# Designing a nanobody against a glyoxalase-family protein

The target is a glyoxalase/bleomycin resistance/dioxygenase family protein from Pseudomonadota.

Target sequence: MNLNTARVFVRDIAQARRFYAEAVGLAPHAQDLAHGWCVFNAGNCELVVEAVPADAPGDDQALVGRFTGLSFRVPDIHVAHQDLKARGVVFTAPPQRQFWGGTLATFRDPDGNEFQIVQRD

Starting nanobody, numbered sequentially rather than by an antibody scheme: EVQLLESGGGEVQPGGSLRLSCAASGFTVSTSAMSWYRQAPGKQREWVSVIYNDGGTEYAESVKGRFTISRDNAKNTLYLQMSSLRAEDTAVYYCTSLSVQRGRHLDVTSYWGQGTLVTVKP

Structure prediction before any mutation:
């Protein structure tokens, strides 16, 4: 059993596409912006970005703006943080050393979805 | 069953040209987004280029102006035309396609070829 898909939900697919492709720098794999989705390759997993329309059920509405639990490994978190900030990515705090021996920083997309970058020792 | 088979790799001098091919079976290339990736020895796999269903294309900055992605619907084949090759372009090149089905949420499956080696001599 292999993890195939991670999903994140957004309000405006064109805005989200610019954020993930251009600000974060993820590799585009497929898109249909007219139908509200784009997909990025994240190694052996696909990151699926889907827009939630205003008339969607309340359970779907609640999926927008979550802590996703997803993290991107980076070789140098201080460089990655600096580069991402320069491209307009909003972080909740600077990179901070963790008790388990790694370093983390949390960033938000335009709809409040949260991701982490991680450097492990 | 979906299959992707890359060919056209080989050795080339700096500044040279190669055309890579990816023969597809089990789906129609015009109905899927298709991409090229590459992996140099000791490095992570990196994206090179994508062609979308509507024919739109995008390129990694490192290859813009030197590489062209295209497809031939009659032959069900994806191409990567490479020119002005550099030592840094040495890698195994992979073609990939993404199968997408829309239900309540998007369902995706990626398919990958076995790769073809491109070596640009020093």
């Amino acid at each position: 059993m292999n993890l195939n898909t991670a999903r994140v939900f957004v309000r405006d697919i064109a805005q989200a596409r610019r954020f993930y492709a251009e600000a974060v720098g993820l590799a585009p794999h497929a898109q249909d912006l007219a139908h509200g989705w784009c997909v990025f390759n994240a190694g052996n997993c696909e990151l699926v970005v889907e827009a939630v329309p205003a008339d969607a059920p309340g359970d779907d509405q609640a999926l927008v703006g979550r802590f996703t639990g997803l993290s991107f490994r980076v070789p140098d978190i201080h460089v990655a943080h600096q580069d991402l900030k320069a491209r307009g990515v909003v972080f909740t705090a600077p990179p901070q050393r963790q008790f388990w021996g790694g370093t983390l920083a949390t960033f938000r997309d335009p709809d409040g979805n949260e991701f982490q970058i991680v450097q492990r020792d | 069953e979906v299959q992707l088979l890359e060919s056209g790799g080989g050795e080339v001098q700096p500044g040279g040209s190669l055309r890579l091919s990816c023969a597809a079976s089990g789906f129609t290339v015009s109905t899927s987004a298709m991409s090229w990736y590459r992996q140099a020895p000791g490095k992570q796999r990196e994206w090179v280029s994508v062609i979308y269903n509507d024919g739109g294309t995008e390129y990694a900055e490192s290859v813009k102006g030197r590489f062209t992605i295209s497809r031939d619907n009659a032959k069900n084949t994806l191409y990567l035309q490479m020119s002005s090759l550099r030592a840094e372009d040495t890698a195994v090149y992979y073609c990939t396609s993404l199968s997408v089905q829309r239900g309540r949420h998007l369902d995706v499956t990626s398919y990958w070829g076995q790769g073809t080696l491109v070596t640009v001599k020093p």

All structures and outcomes here are computed, not measured.

Round 1. Problem: What do H105→R and L106→V do in the nanobody's CDR3 loop? Solution: Together they are predicted to strengthen binding, and this design becomes the reference for comparison. R105 lies against target R7 and F9, as histidine does, and adds a salt bridge to target D60, while V106 preserves leucine's contacts. Binder D107 also pairs with target R7. Better charge matching may explain the gain, though neither substitution is tested alone.

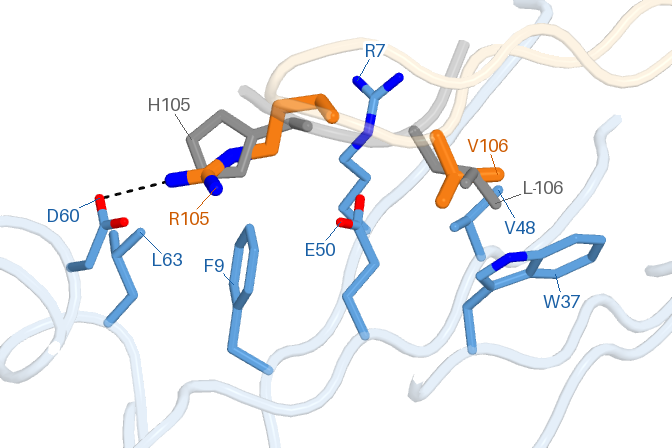
H105→R and L106→V near target R7, F9, W37 and D60, with old side chains gray, new ones orange and target residues blue. Throughout, dashed lines are the polar contacts of just the one model drawn; the description keeps to bonds found in a majority of the models.

Round 2. Problem: What about A33→S in CDR1 with N53→T in CDR2? Solution: The modelled interaction gets stronger, and both are carried forward. Position 33 still rests on target A30, and position 53 has no lasting contact either way. Binder R102 regains a hydrogen bond to target H35's backbone, lost in round 1, but the substituted residues' own contacts don't explain the result.

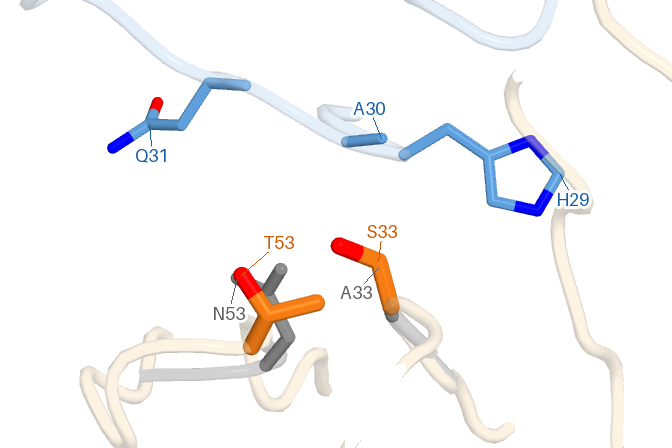
A33→S and N53→T with target H29, A30 and Q31.

Round 3. Problem: How does V106→I in CDR3 fare? Solution: Predicted binding is about the same, so valine stays. Isoleucine retains the packing against target W37 and V48 and the backbone hydrogen bond to target R7, but loses contact with target E50. This patch seems to accept either branched hydrophobic side chain.

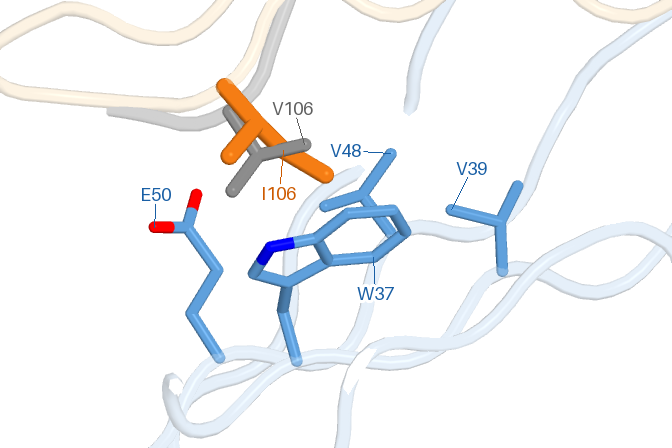
V106→I beside target W37, V39, V48 and E50.

Round 4. Problem: What happens with V100→W and R102→I in CDR3? Solution: This is expected to be a weaker binder, and the reference stands. Both positions still touch target W37, and tryptophan also reaches target A30. However, position 102 loses its hydrogen bond to target H35, and binder R105 and D107 lose contacts with target R7. The pair may unsettle the rest of the loop.

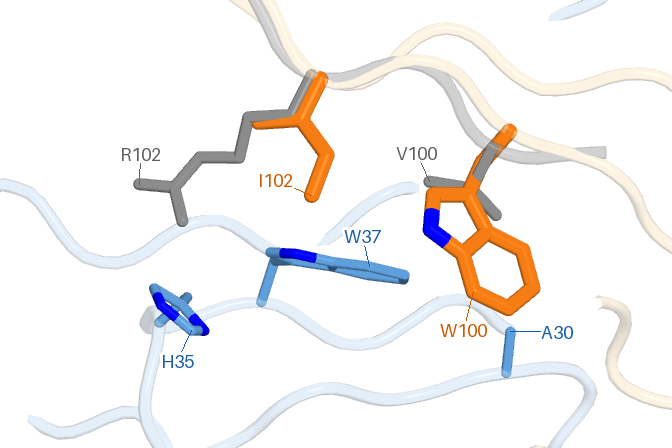
V100→W and R102→I near target A30, H35 and W37.

Round 5. Problem: What comes of pairing R105→V with S110→Y in CDR3? Solution: The predicted loss is large, and neither is kept. Valine cannot reproduce arginine's salt bridge to target D60, and tyrosine adds bulk where serine only grazes target H29 and E46. Either could matter, but the variant cannot be placed reliably on the target.

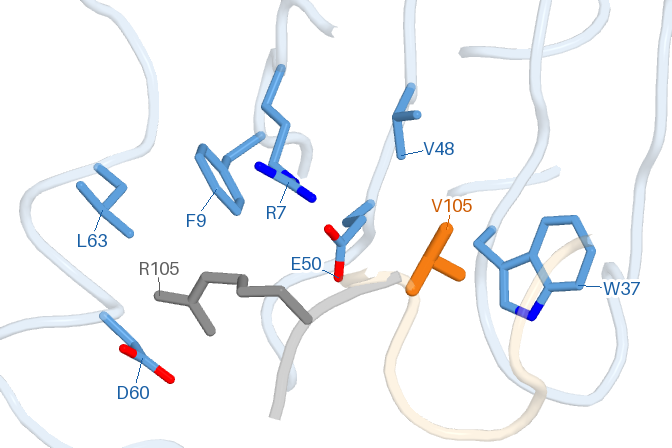
R105→V laid onto the earlier design's pose, near target R7, F9 and D60.

Round 6. Problem: How do Y52→S and E58→Q in CDR2 affect the design? Solution: They are predicted to weaken binding sharply and are dropped. Tyrosine covers target A30 and Q31 and hydrogen-bonds to target R17, whereas serine merely brushes Q31. Neutral glutamine reduces E58's salt bridge with R17 to a hydrogen bond. Lost packing and lost charge could both contribute.

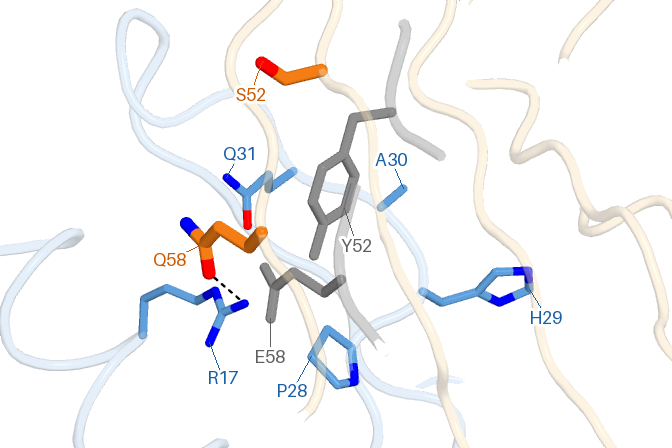
Y52→S and E58→Q beside target R17, A30 and Q31.

Round 7. Problem: What if S33→L in CDR1 accompanies R102→L in CDR3? Solution: The modelled interaction gets much weaker, leaving the reference unchanged. The leucines still touch target A30 and W37, respectively, but two hydrogen bonds disappear: binder position 102 to target H35, and binder Y52 to target R17. Extra bulk at 33 might disturb CDR2, though the two effects cannot be separated.

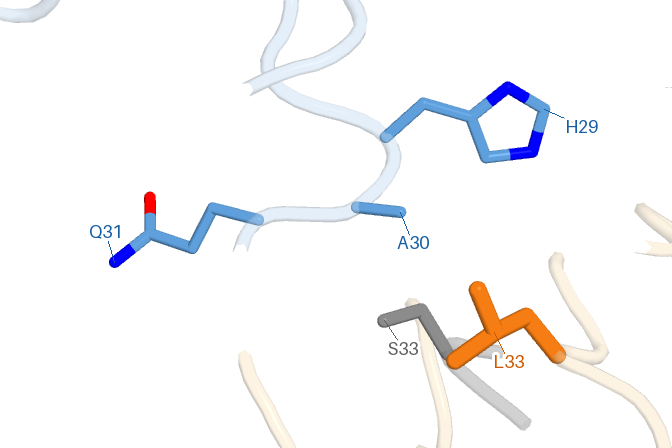
S33→L near target H29, A30 and Q31.

Round 8. Problem: How do S33→R and R102→G behave at those same positions? Solution: They are predicted to be very harmful and are set aside. No dependable binding arrangement emerges to explain why. Arginine may be too large for serine's place against target A30, and glycine removes the side chain that lies on target W37.

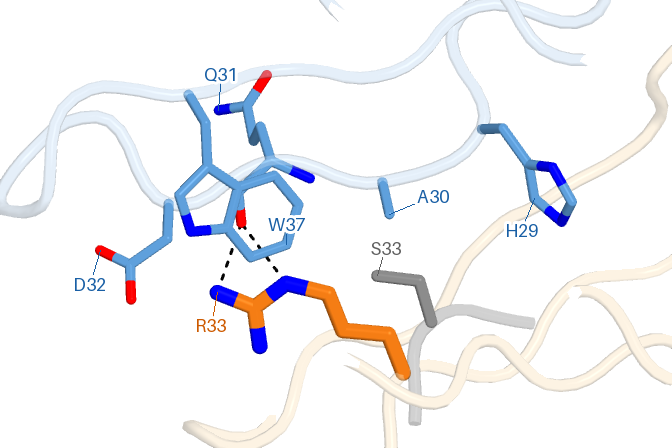
S33→R with target A30, Q31, D32 and W37.

Round 9. Problem: What is the effect of R104→G and R105→K in CDR3? Solution: The result is a predicted loss, so both arginines stay. Lysine maintains a salt bridge to target D60, but glycine gives up the second one, made by R104. Position 105 also exchanges contact with target R7 for E50, and binder R102 lets go of target H35 and W37. A looser, less charged loop is a plausible cause.

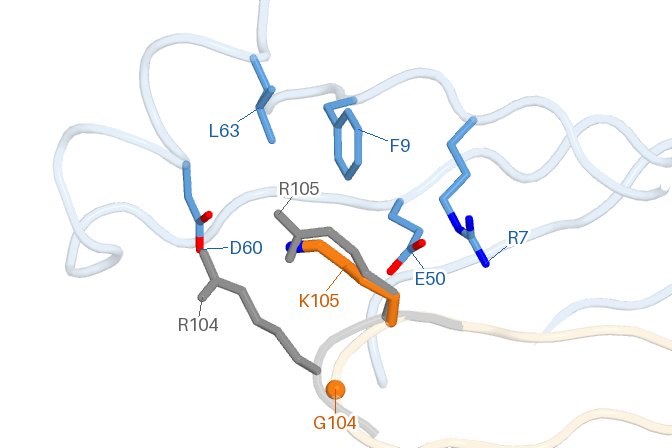
R104→G and R105→K near target R7, F9, E50 and D60.

Round 10. Problem: What does S110→R do in CDR3? Solution: It is expected to give a stronger binder, which becomes the new reference. Where serine hardly reaches target H29 and E46, arginine packs against both, forms a salt bridge with E46, and hydrogen-bonds to H29 and the backbone of target G43. This lone substitution earns the credit, probably through its length and positive charge.

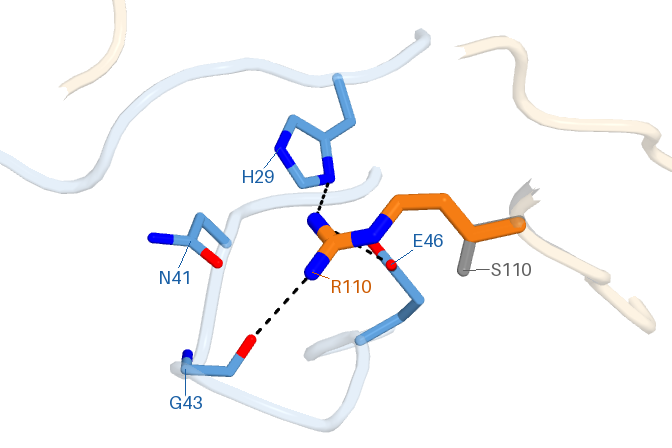
S110→R among target H29, N41, G43 and E46.

Round 11. Problem: Where do R105→L and V108→Q in CDR3 lead? Solution: Predicted binding falls steeply, and both are discarded. Leucine holds none of arginine's contacts, including the bridge to target D60. Glutamine hydrogen-bonds to target T5 in place of valine's packing against target E46 and V48 and backbone bond to target N4. The nanobody shifts position, perhaps because two anchors change at once.

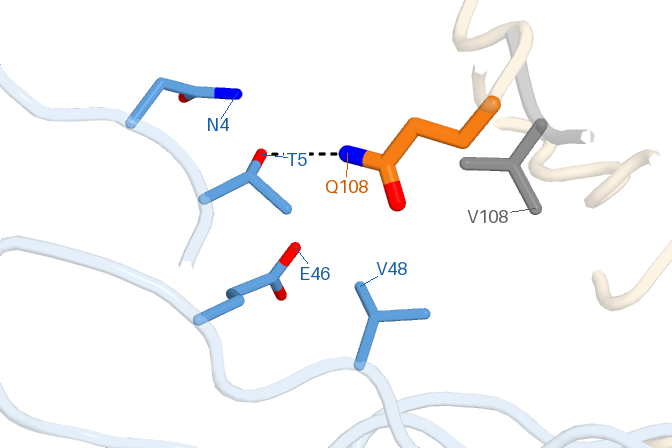
V108→Q near target N4, T5, E46 and V48, with the old binder laid onto the new pose.

Round 12. Problem: How does Y52→F in CDR2 compare? Solution: It is predicted to be harmless but no improvement, so tyrosine remains. Removing the hydroxyl costs the hydrogen bond to target R17, while the ring stays on target A30 and Q31 and adds P28. This suggests that the ring matters more than its hydroxyl.

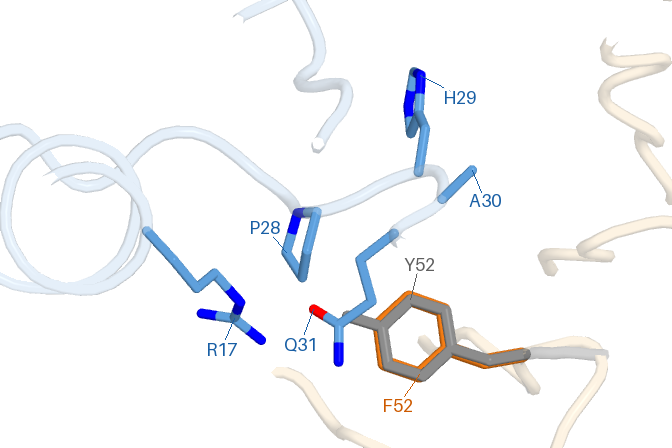
Y52→F beside target R17, P28, A30 and Q31.

Round 13. Problem: What follows from V106→A in CDR3? Solution: This single substitution is predicted to weaken binding greatly and is not kept. Valine sits against target W37, V48 and E50, with its backbone hydrogen-bonded to target R7 and E50. Alanine only skims R7, and the nanobody moves. A methyl group is apparently too small to seat the loop.

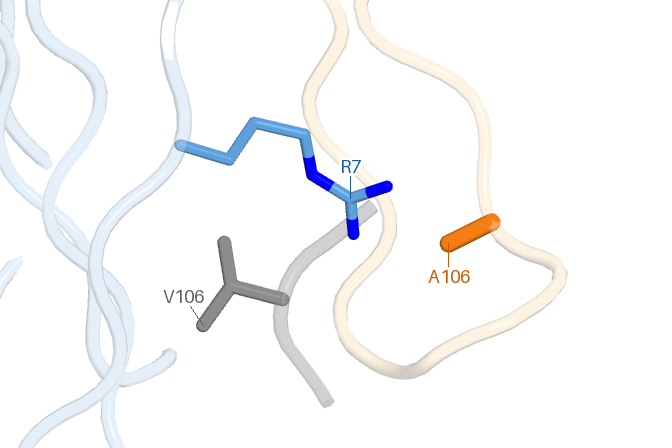
V106→A near target R7, with the old binder laid onto the new pose.

Round 14. Problem: How does the design respond to R104→G with D107→T in CDR3? Solution: A much weaker binder is expected, so the reference holds. In this reference R104 only grazes target E50, while D107 forms a salt bridge with target R7. Neither replacement makes a consistent contact. The missing bridge is a likely contributor, but glycine's flexibility may also matter, since R104→G appears in round 9's predicted loss too.

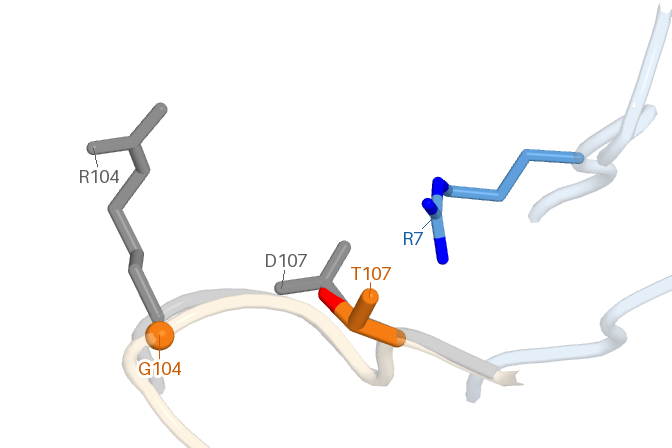
R104→G and D107→T with target R7.

Round 15. Problem: What do V50→Q in CDR2 and R110→Y in CDR3 bring? Solution: They bring a large predicted loss and are not adopted. The variant has no trustworthy placement, so explanations are tentative. Tyrosine cannot replace R110's salt bridge to target E46, and glutamine puts a larger, polar group where valine lightly touches target P28 and H29.

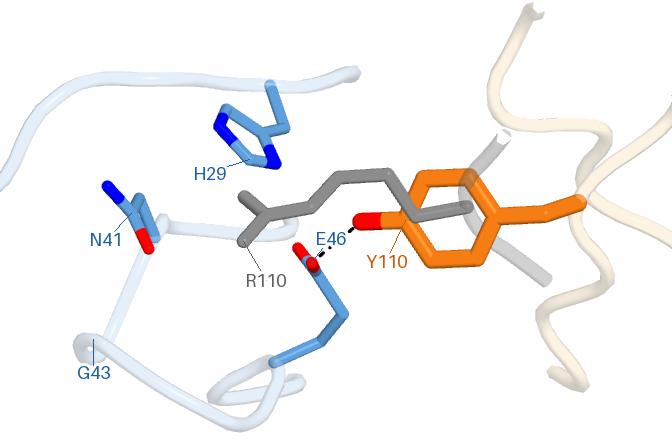
R110→Y near target H29, N41, G43 and E46.

The best design is the reference from round 10, carrying A33→S, N53→T, H105→R, L106→V and S110→R. It is predicted to bind far better than the starting nanobody, and its interface is modelled with confidence.

Final sequence: EVQLLESGGGEVQPGGSLRLSCAASGFTVSTSSMSWYRQAPGKQREWVSVIYTDGGTEYAESVKGRFTISRDNAKNTLYLQMSSLRAEDTAVYYCTSLSVQRGRRVDVTRYWGQGTLVTVKP

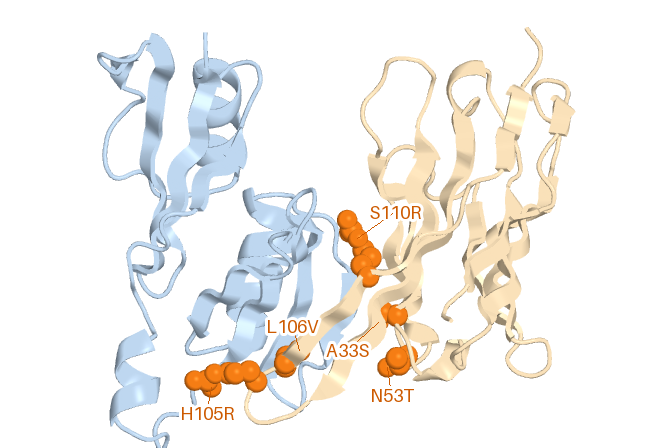
The final complex, with the target pale blue, the binder pale orange and side chains that differ from the start as orange spheres.

Against this target, the predictions favor a CDR3 that lays hydrophobic side chains on the target's strands and pairs charges around them. Binder position 106 calls for valine or a similar branched residue against target W37 and V48, with binder L98, V100 and V108 packing nearby. Among the charges, arginine at 110, facing target E46, has the most direct support. Paired substitutions also point to keeping binder R105 opposite target D60, and binder D107 opposite target R7.

Outside CDR3, the predictions favor an aromatic ring at binder position 52 over target A30 and Q31 and, less certainly, an acid at 58 for target R17 and a small residue at 33. The clearest change to avoid is shrinking 106 to alanine. Bulk at 33, glycine at 104, glutamine at 108, replacing R102 and removing the salt-bridging charges all accompany predicted losses too, although each is seen only alongside another substitution.